# Editing a nanobody against Metallosphaera ubiquitin

The target, ubiquitin from Metallosphaera: MVKVVLRGPLVSIFSGNEFSVKGDNLISILSKIDKRGIIVSDGRIKPGYLILVNGMDFRLLKKEVLEDSDTVDIIPINHGG

The starting nanobody (VHH): QVQLQESGGGLVQPGGSLRLSCAASGSISDDNYMGWYRQAPGKQREPVAISLSESNLNYAEPVKGRFTISRDNAQNKVYLQMNSLKPEDTAVYYCWLVDLETIGKSWGQGTQVTVSS

Predicted starting complex, target first:
Amino acid sequence: MVKVVLRGPLVSIFSGNEFSVKGDNLISILSKIDKRGIIVSDGRIKPGYLILVNGMDFRLLKKEVLEDSDTVDIIPINHGG
Amino acid sequence: QVQLQESGGGLVQPGGSLRLSCAASGSISDDNYMGWYRQAPGKQREPVAISLSESNLNYAEPVKGRFTISRDNAQNKVYLQMNSLKPEDTAVYYCWLVDLETIGKSWGQGTQVTVSS
Repeated sequence: MVKVVLRGPLVSIFSGNEFSVKGDNLISILSKIDKRGIIVSDGRIKPGYLILVNGMDFRLLKKEVLEDSDTVDIIPINHGG
Repeated sequence: QVQLQESGGGLVQPGGSLRLSCAASGSISDDNYMGWYRQAPGKQREPVAISLSESNLNYAEPVKGRFTISRDNAQNKVYLQMNSLKPEDTAVYYCWLVDLETIGKSWGQGTQVTVSS
């Protein structure tokens, strides 16, 4: 199970801050908890999120397959520009 | 907003060592992820080492066993000890911080590391 940790306003929106989800693909994993399309739309993560896998920016990693030991932080970024 | 300032870069021969330092302008705690990214000419910025806390440390595969990240929350600093340096480690090294409470991300201005004969 991959551990998904929600940060900031997402905690209230999803009524929780931590989810254990079966899978090895980030979009598929997130789709299992994001039923309203707040994070994922059209098979893509919406703009305005920082995604960390084990503390490292997922978009800058060359990691394509998640493992059961992985922790994913979902962090909404609110910056004025 | 936290500002970050790197130091300790320079020119070194292959097999040599450098220690990078990053000073944060504000207090740091276990509510801050901190670490180092690097960008070589013509390449994308990539993660090197990230400290999730003083004791929870993560490394990119190419640097495991050669680089050691540490941090000192009391002095508002994070360090990168780089040993057994190779020409492929040549890059601008950026200090990086995420504040998990305020949802803020900060980058330093970068320090050049050059590994060449």

The site spanned the target's strand residues R7, L50, L52, D73, I75 and P76, the loop from N54 to D57, the helical R59 and L60, and neighbors such as G8, P9, I77 and N78. Both chains are numbered sequentially, without an antibody numbering scheme. All structures and outcomes here are computed predictions, unverified by experiment.

## Trial 1: D30->S + I103->D + K105->E

In the binder's CDR3, I103 packed against target R7, G8, I75, P76 and I77, while K105 grazed target L50. Binder D30, in CDR1, made no lasting contact. Following these edits, the binder was predicted to bind much more weakly, with no reliable pose. Placing aspartate against a largely nonpolar patch may have cost both packing and hydration.

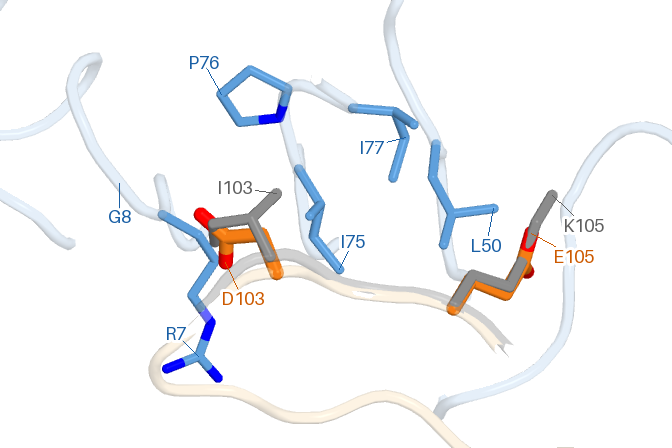
I103->D and K105->E, overlaid on the earlier pose near target R7, L50 and I75, with old side chains gray, new ones orange and target residues blue. Throughout, dashed lines are the polar contacts of just the one model drawn; the text follows the consensus of the predictions, so the two can differ.

## Trial 2: V98->R + L100->I + I103->F

In CDR3, binder V98 brushed target L50 and I75, L100 brushed target R7 and I75, and I103 occupied the patch around target P76. Of the two designs, the starting nanobody was the better predicted binder. The variant's placement was uncertain; a charged arginine or a rigid ring may have fitted poorly where aliphatic groups had been.

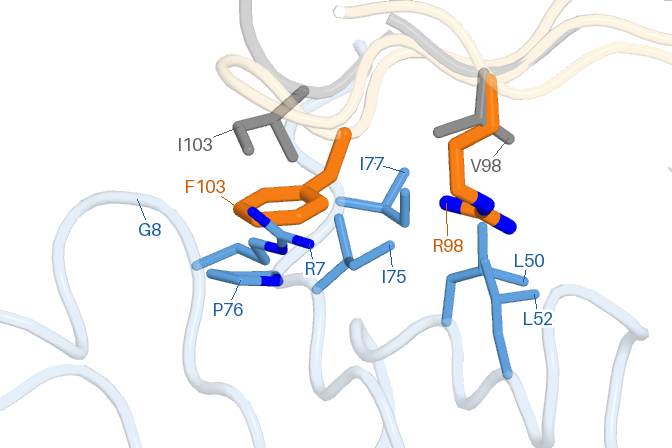
I103->F and V98->R, overlaid on the earlier pose near target L50, I75 and P76.

## Trial 3: Y33->K + N58->L + Y59->D

Binder Y33, in CDR1, hydrogen-bonded to target R7 and D73 and packed against target L52, G55 and D73. Binder N58 and Y59, in CDR2, skimmed target M56, with N58 also near target N54. Once these edits were made, modeled binding became much looser and no dependable pose emerged. Lysine probably could not replace a ring that offered both flat packing and a hydrogen-bonding hydroxyl.

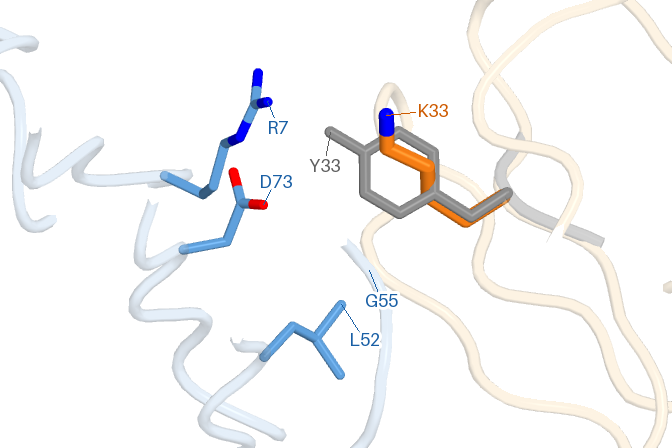
Y33->K, overlaid on the earlier pose near target R7, L52 and D73.

## Trial 4: Y33->F + I50->Y + Y59->I

Binder Y33 linked target R7 and D73, while in CDR2, I50 rested on target G55 and M56 and Y59 grazed M56. The model suggested that these edits greatly loosened binding, leaving the pose unresolved. Phenylalanine lacks tyrosine's hydroxyl, and a ring at position 50 may have crowded the target loop. Either could account for the loss.

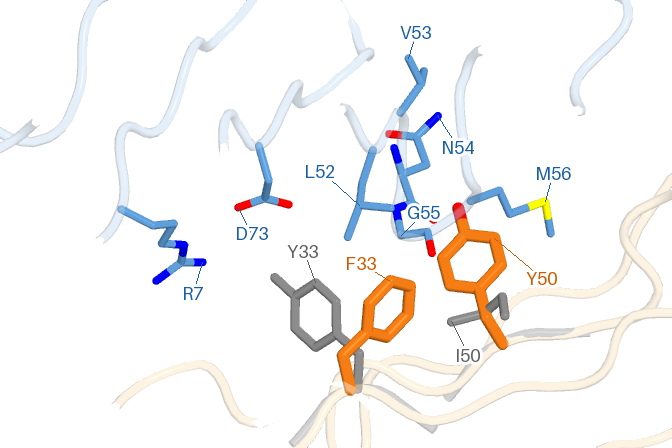
I50->Y and Y33->F, overlaid on the earlier pose near target R7, G55, M56 and D73.

## Trial 5: Y33->E + N58->Q + I103->W

Binder Y33 and I103 flanked target R7, and binder N58 lightly touched target N54 and M56. Following these edits, predicted binding was far weaker, without a credible pose. Glutamate may have been repelled by target D73, and tryptophan may have been too bulky for the patch around target P76.

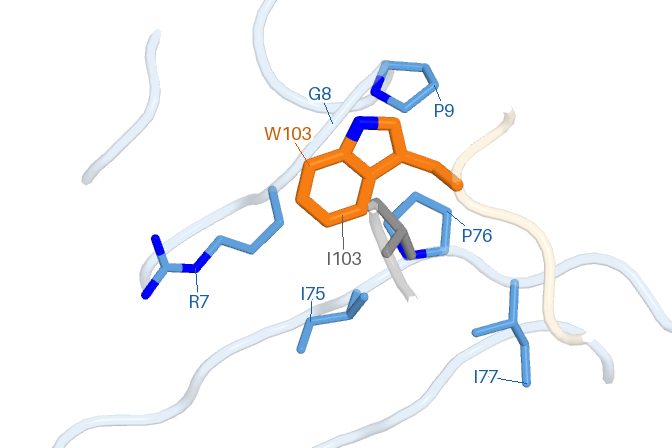
I103->W beside target R7, G8, I75 and P76.

## Trial 6: Y59->F + W96->V

Binder W96, at the base of CDR3, packed against target L52, whereas binder Y59 only skimmed target M56. Of the two designs, the starting nanobody was by far the better predicted binder. The variant could not be placed reliably. Valine probably left much of target L52 uncovered, although this edit was not tested alone.

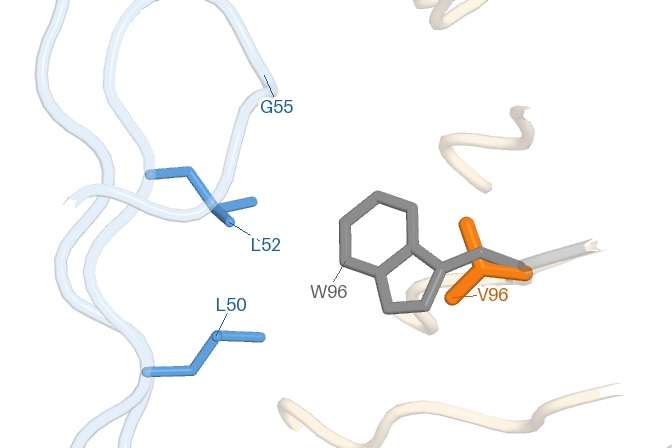
W96->V, overlaid on the earlier pose near target L50, L52 and G55.

## Trial 7: I50->L + I103->L

Binder I50 lay against target G55 and M56, and binder I103 against the patch around target P76. With both leucines in place, the binder was expected to bind much more loosely and had no trustworthy pose. Leucine matches isoleucine in size but branches farther from the backbone, so shape may have mattered at one or both positions.

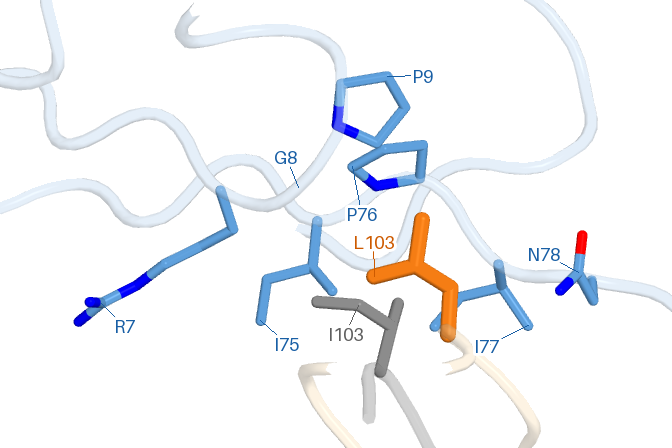
I103->L beside target G8, I75, P76 and N78.

## Trial 8: I103->L + K105->E

Binder I103 covered target R7, G8 and I75 through I77, and binder K105 brushed target L50. The modeled complex suggested that this pair greatly tightened binding, and the variant became the best design so far.

Binder L103 packed against target G8 and P76 and formed a main-chain hydrogen bond with target N78, while binder E105 only grazed target I77. Leucine may have let the two backbones meet, but the edits shared the credit. Since trial 7 also contained L103, its predicted loss probably reflected I50->L or the absence of K105->E.

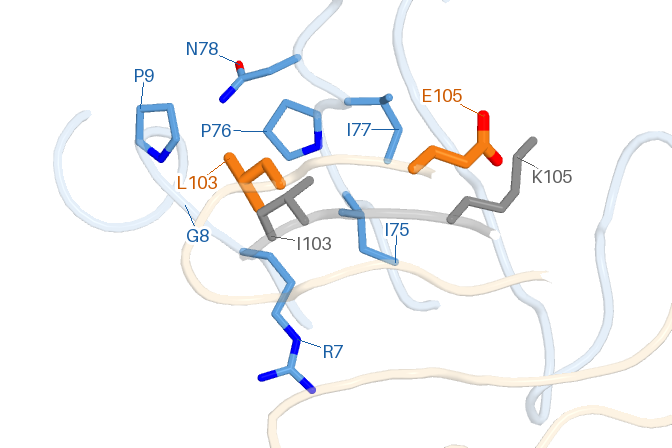
I103->L and K105->E near target G8, P76, I77 and N78.

## Trial 9: I50->E + L103->Q

Binder I50 packed against target M56, and binder L103 lay on target G8 and P76. Following these edits, predicted binding was weaker than for the best design so far.

The pose shifted. Binder E50 formed a salt bridge with target R59 but also approached the like-charged target D57. Binder Q103 kept the main-chain bond to target N78, while binder Y33 lost its hold on target D73. The salt bridge apparently did not repay these costs.

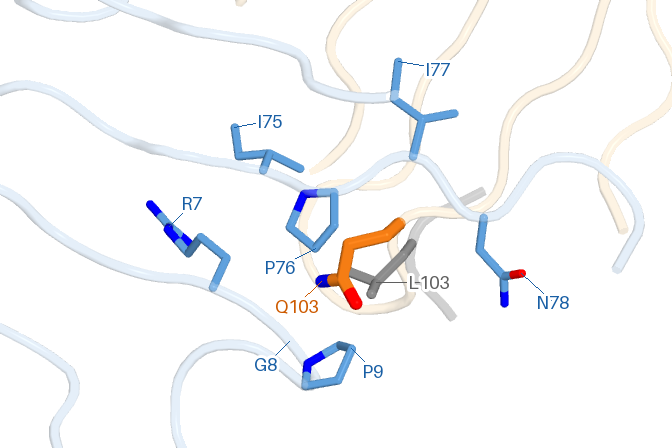
L103->Q beside target I75, P76 and N78.

## Trial 10: D30->S + N32->Y + G104->E

Binder D30 and N32, in CDR1, had no persistent target contacts, and G104, in CDR3, just reached target N78. Of the two designs, the variant was by far the better predicted binder, and it became the best design so far.

Binder S30 and Y32 still made no lasting contact, and E104 only brushed target N78. Elsewhere, binder Q44 gained packing on target L60 and binder N58 on target N54, while binder Y37 moved its hydrogen bond to the backbone of target D57. The edited residues' contacts did not explain the gain, which may have involved loop conformation. With D30->S and K105->E both now carried forward, I103->D looked the likeliest liability in trial 1.

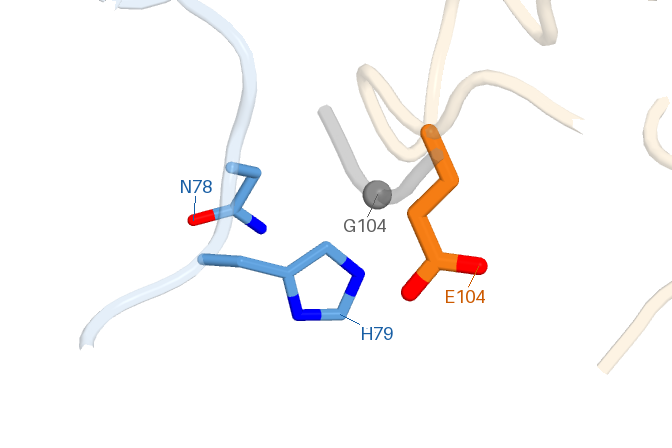
G104->E near target N78 and H79.

## Trial 11: L100->E + L103->I

Binder L100 skimmed target R7 and I75, and binder L103 packed against target G8 and P76. Once these edits were made, modeled binding became much looser.

Binder I103 kept the main-chain bond and touched target P9 and P76 through N78, while binder E100 grazed target G8 and P9. However, the pose moved, and binder Y33 lost its hydrogen bonds to target R7 and D73. Broader contact at position 103 apparently could not compensate.

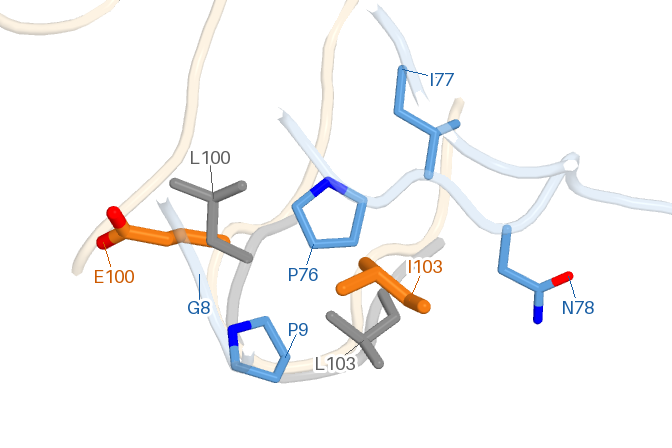
L103->I and L100->E near target G8, P9, P76 and N78, with the old binder overlaid on the new pose.

## Trial 12: Y32->N + T102->I

Binder Y32 had no lasting target contact, and T102, in CDR3, made a backbone hydrogen bond to target N78. The modeled complex suggested that these edits greatly loosened binding.

Binder I102 kept that bond, and N32 stayed clear of the target. Several contact changes from trial 10 were reversed, including binder N58's packing on target N54. This hinted at an indirect role for Y32, although T102->I could also have been responsible.

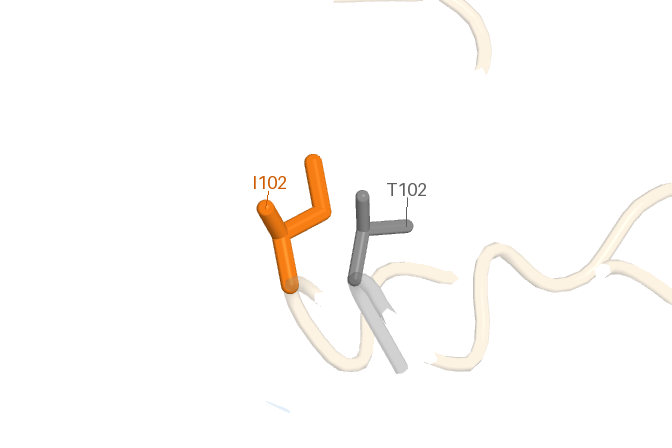
T102->I, with no target residue near enough to be drawn.

## Trial 13: W96->L + L103->N

Binder W96 covered target L52, and binder L103 rested on target G8 and P76. Following these edits, the binder was predicted to bind far more weakly, and its placement became uncertain. Leucine offers less surface than tryptophan, and asparagine is polar, so both nonpolar contacts may have suffered.

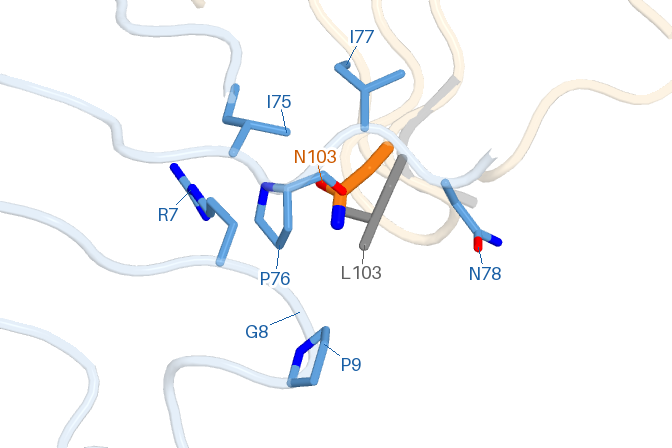
L103->N, overlaid on the earlier pose near target G8, P76 and N78.

## Trial 14: T102->V + L103->V

Binder T102 and L103 both made backbone hydrogen bonds to target N78. Of the two designs, the best design so far was the much stronger predicted binder.

Both bonds disappeared, and binder V103 packed against target R7 and I75 instead. Binder V98 and E105 also lost their packing on target L50. CDR3 had probably settled differently, a cost that a new salt bridge between binder D31 and target R7 did not offset.

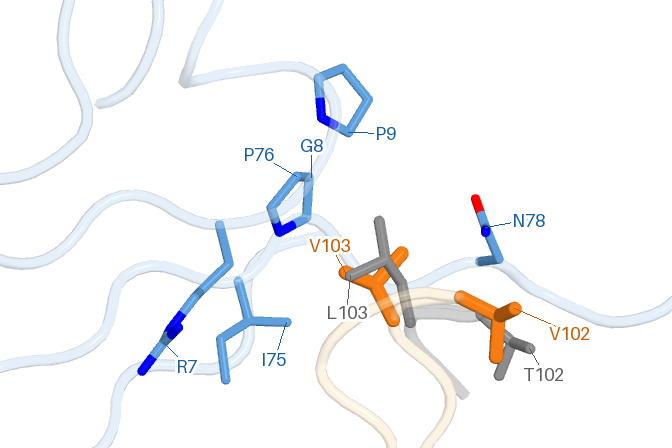
L103->V and T102->V near target R7, I75 and N78.

## Trial 15: W96->H + L100->D + E104->Y

Binder W96 packed against target L52, L100 brushed target R7 and I75, and E104 grazed target N78. With these edits in place, expected binding was much looser, and no reliable pose remained. Histidine is smaller and more polar than tryptophan and may have covered target L52 poorly, though the other edits could have contributed.

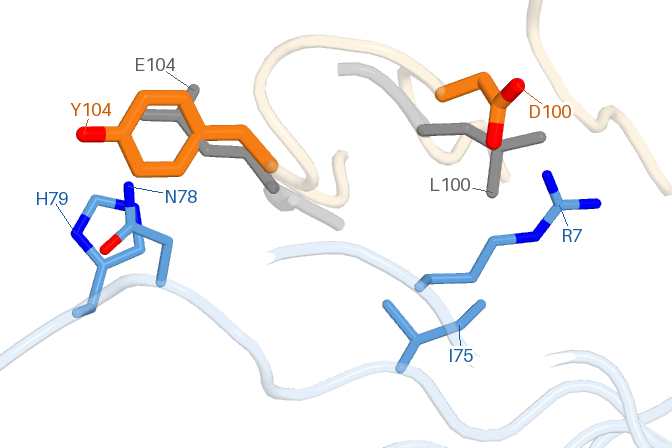
E104->Y and L100->D, overlaid on the earlier pose near target R7, I75, N78 and H79.

## Trial 16: V98->L + T102->I + L103->M

Binder V98 packed against target L50, while binder T102 and L103 held target N78 through their backbones. The modeled complex suggested that these edits loosened binding.

Binder L98 additionally reached target I75, binder M103 packed against target R7, I75 and P76, and both bonds to target N78 survived. The contacts did not explain the decline.

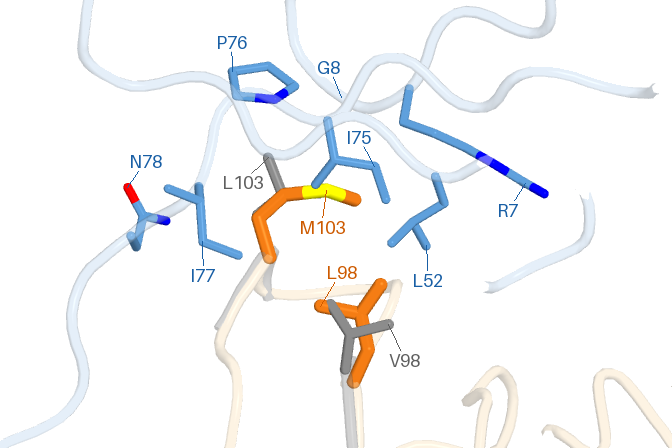
L103->M and V98->L near target R7, I75, P76 and N78.

## Trial 17: Y33->F + L100->A + L103->I

Binder Y33 hydrogen-bonded to target R7 and D73, L100 skimmed target R7 and I75, and L103 lay on target G8 and P76. Following these edits, predicted binding was far weaker, with no dependable pose. As in trial 4, losing the tyrosine hydroxyl was a plausible cause, but the CDR3 edits may also have mattered.

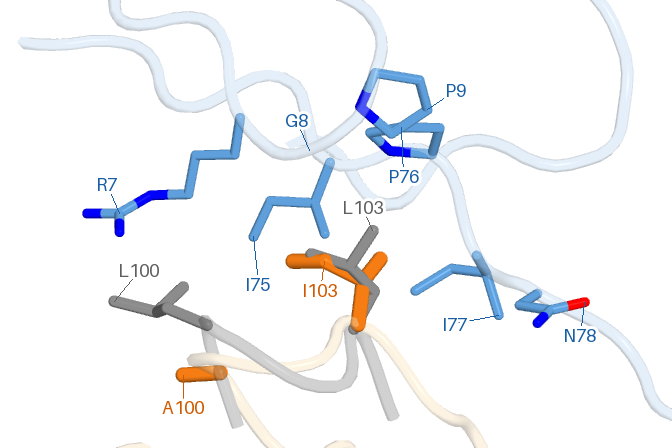
L103->I and L100->A near target R7, G8, I75 and P76.

## What the predictions favor

The best design overall came from trial 10 and carried D30->S + N32->Y + I103->L + G104->E + K105->E. It had a confidently modeled interface and was predicted to bind far better than the starting nanobody.

Its sequence: QVQLQESGGGLVQPGGSLRLSCAASGSISSDYYMGWYRQAPGKQREPVAISLSESNLNYAEPVKGRFTISRDNAQNKVYLQMNSLKPEDTAVYYCWLVDLETLEESWGQGTQVTVSS

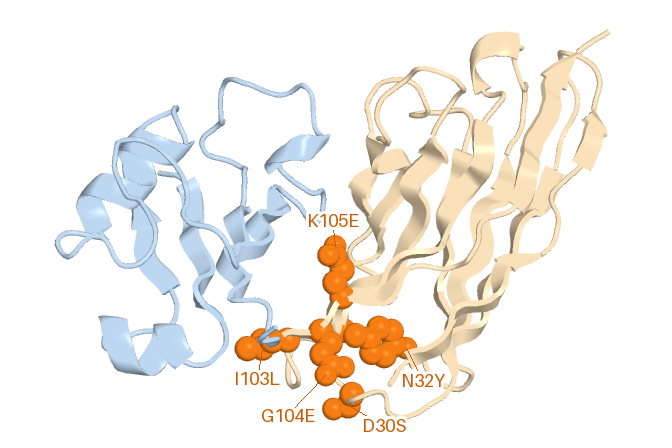
The whole final complex, with the target pale blue, the binder pale orange and side chains that differ from the start as orange spheres.

Because every trial combined edits, individual preferences remain inferences. The predictions favor tyrosine at binder position 33, hydrogen-bonding to target R7 and D73, and a large aromatic residue, tryptophan, at 96 over target L52. They favor isoleucine at binder 50 against target G55 and M56, supported by framework Y37, Q44 and P47 around target M56, D57 and L60. In CDR3, they favor valine at 98 on target L50 and leucine at 103 on target G8 and P76, with the backbones of 102 and 103 bonded to target N78. Binder S30, Y32, E104 and E105 belonged to the favored combinations without a clear direct role, and E105 even sat near the like-charged target D57.

The predictions argue against removing the hydroxyl at binder 33, shrinking 96, or placing polar or bulky aromatic groups at 103. They also discourage pursuing extra packing or a salt bridge at the expense of the hydrogen bonds to target R7, D73 and N78.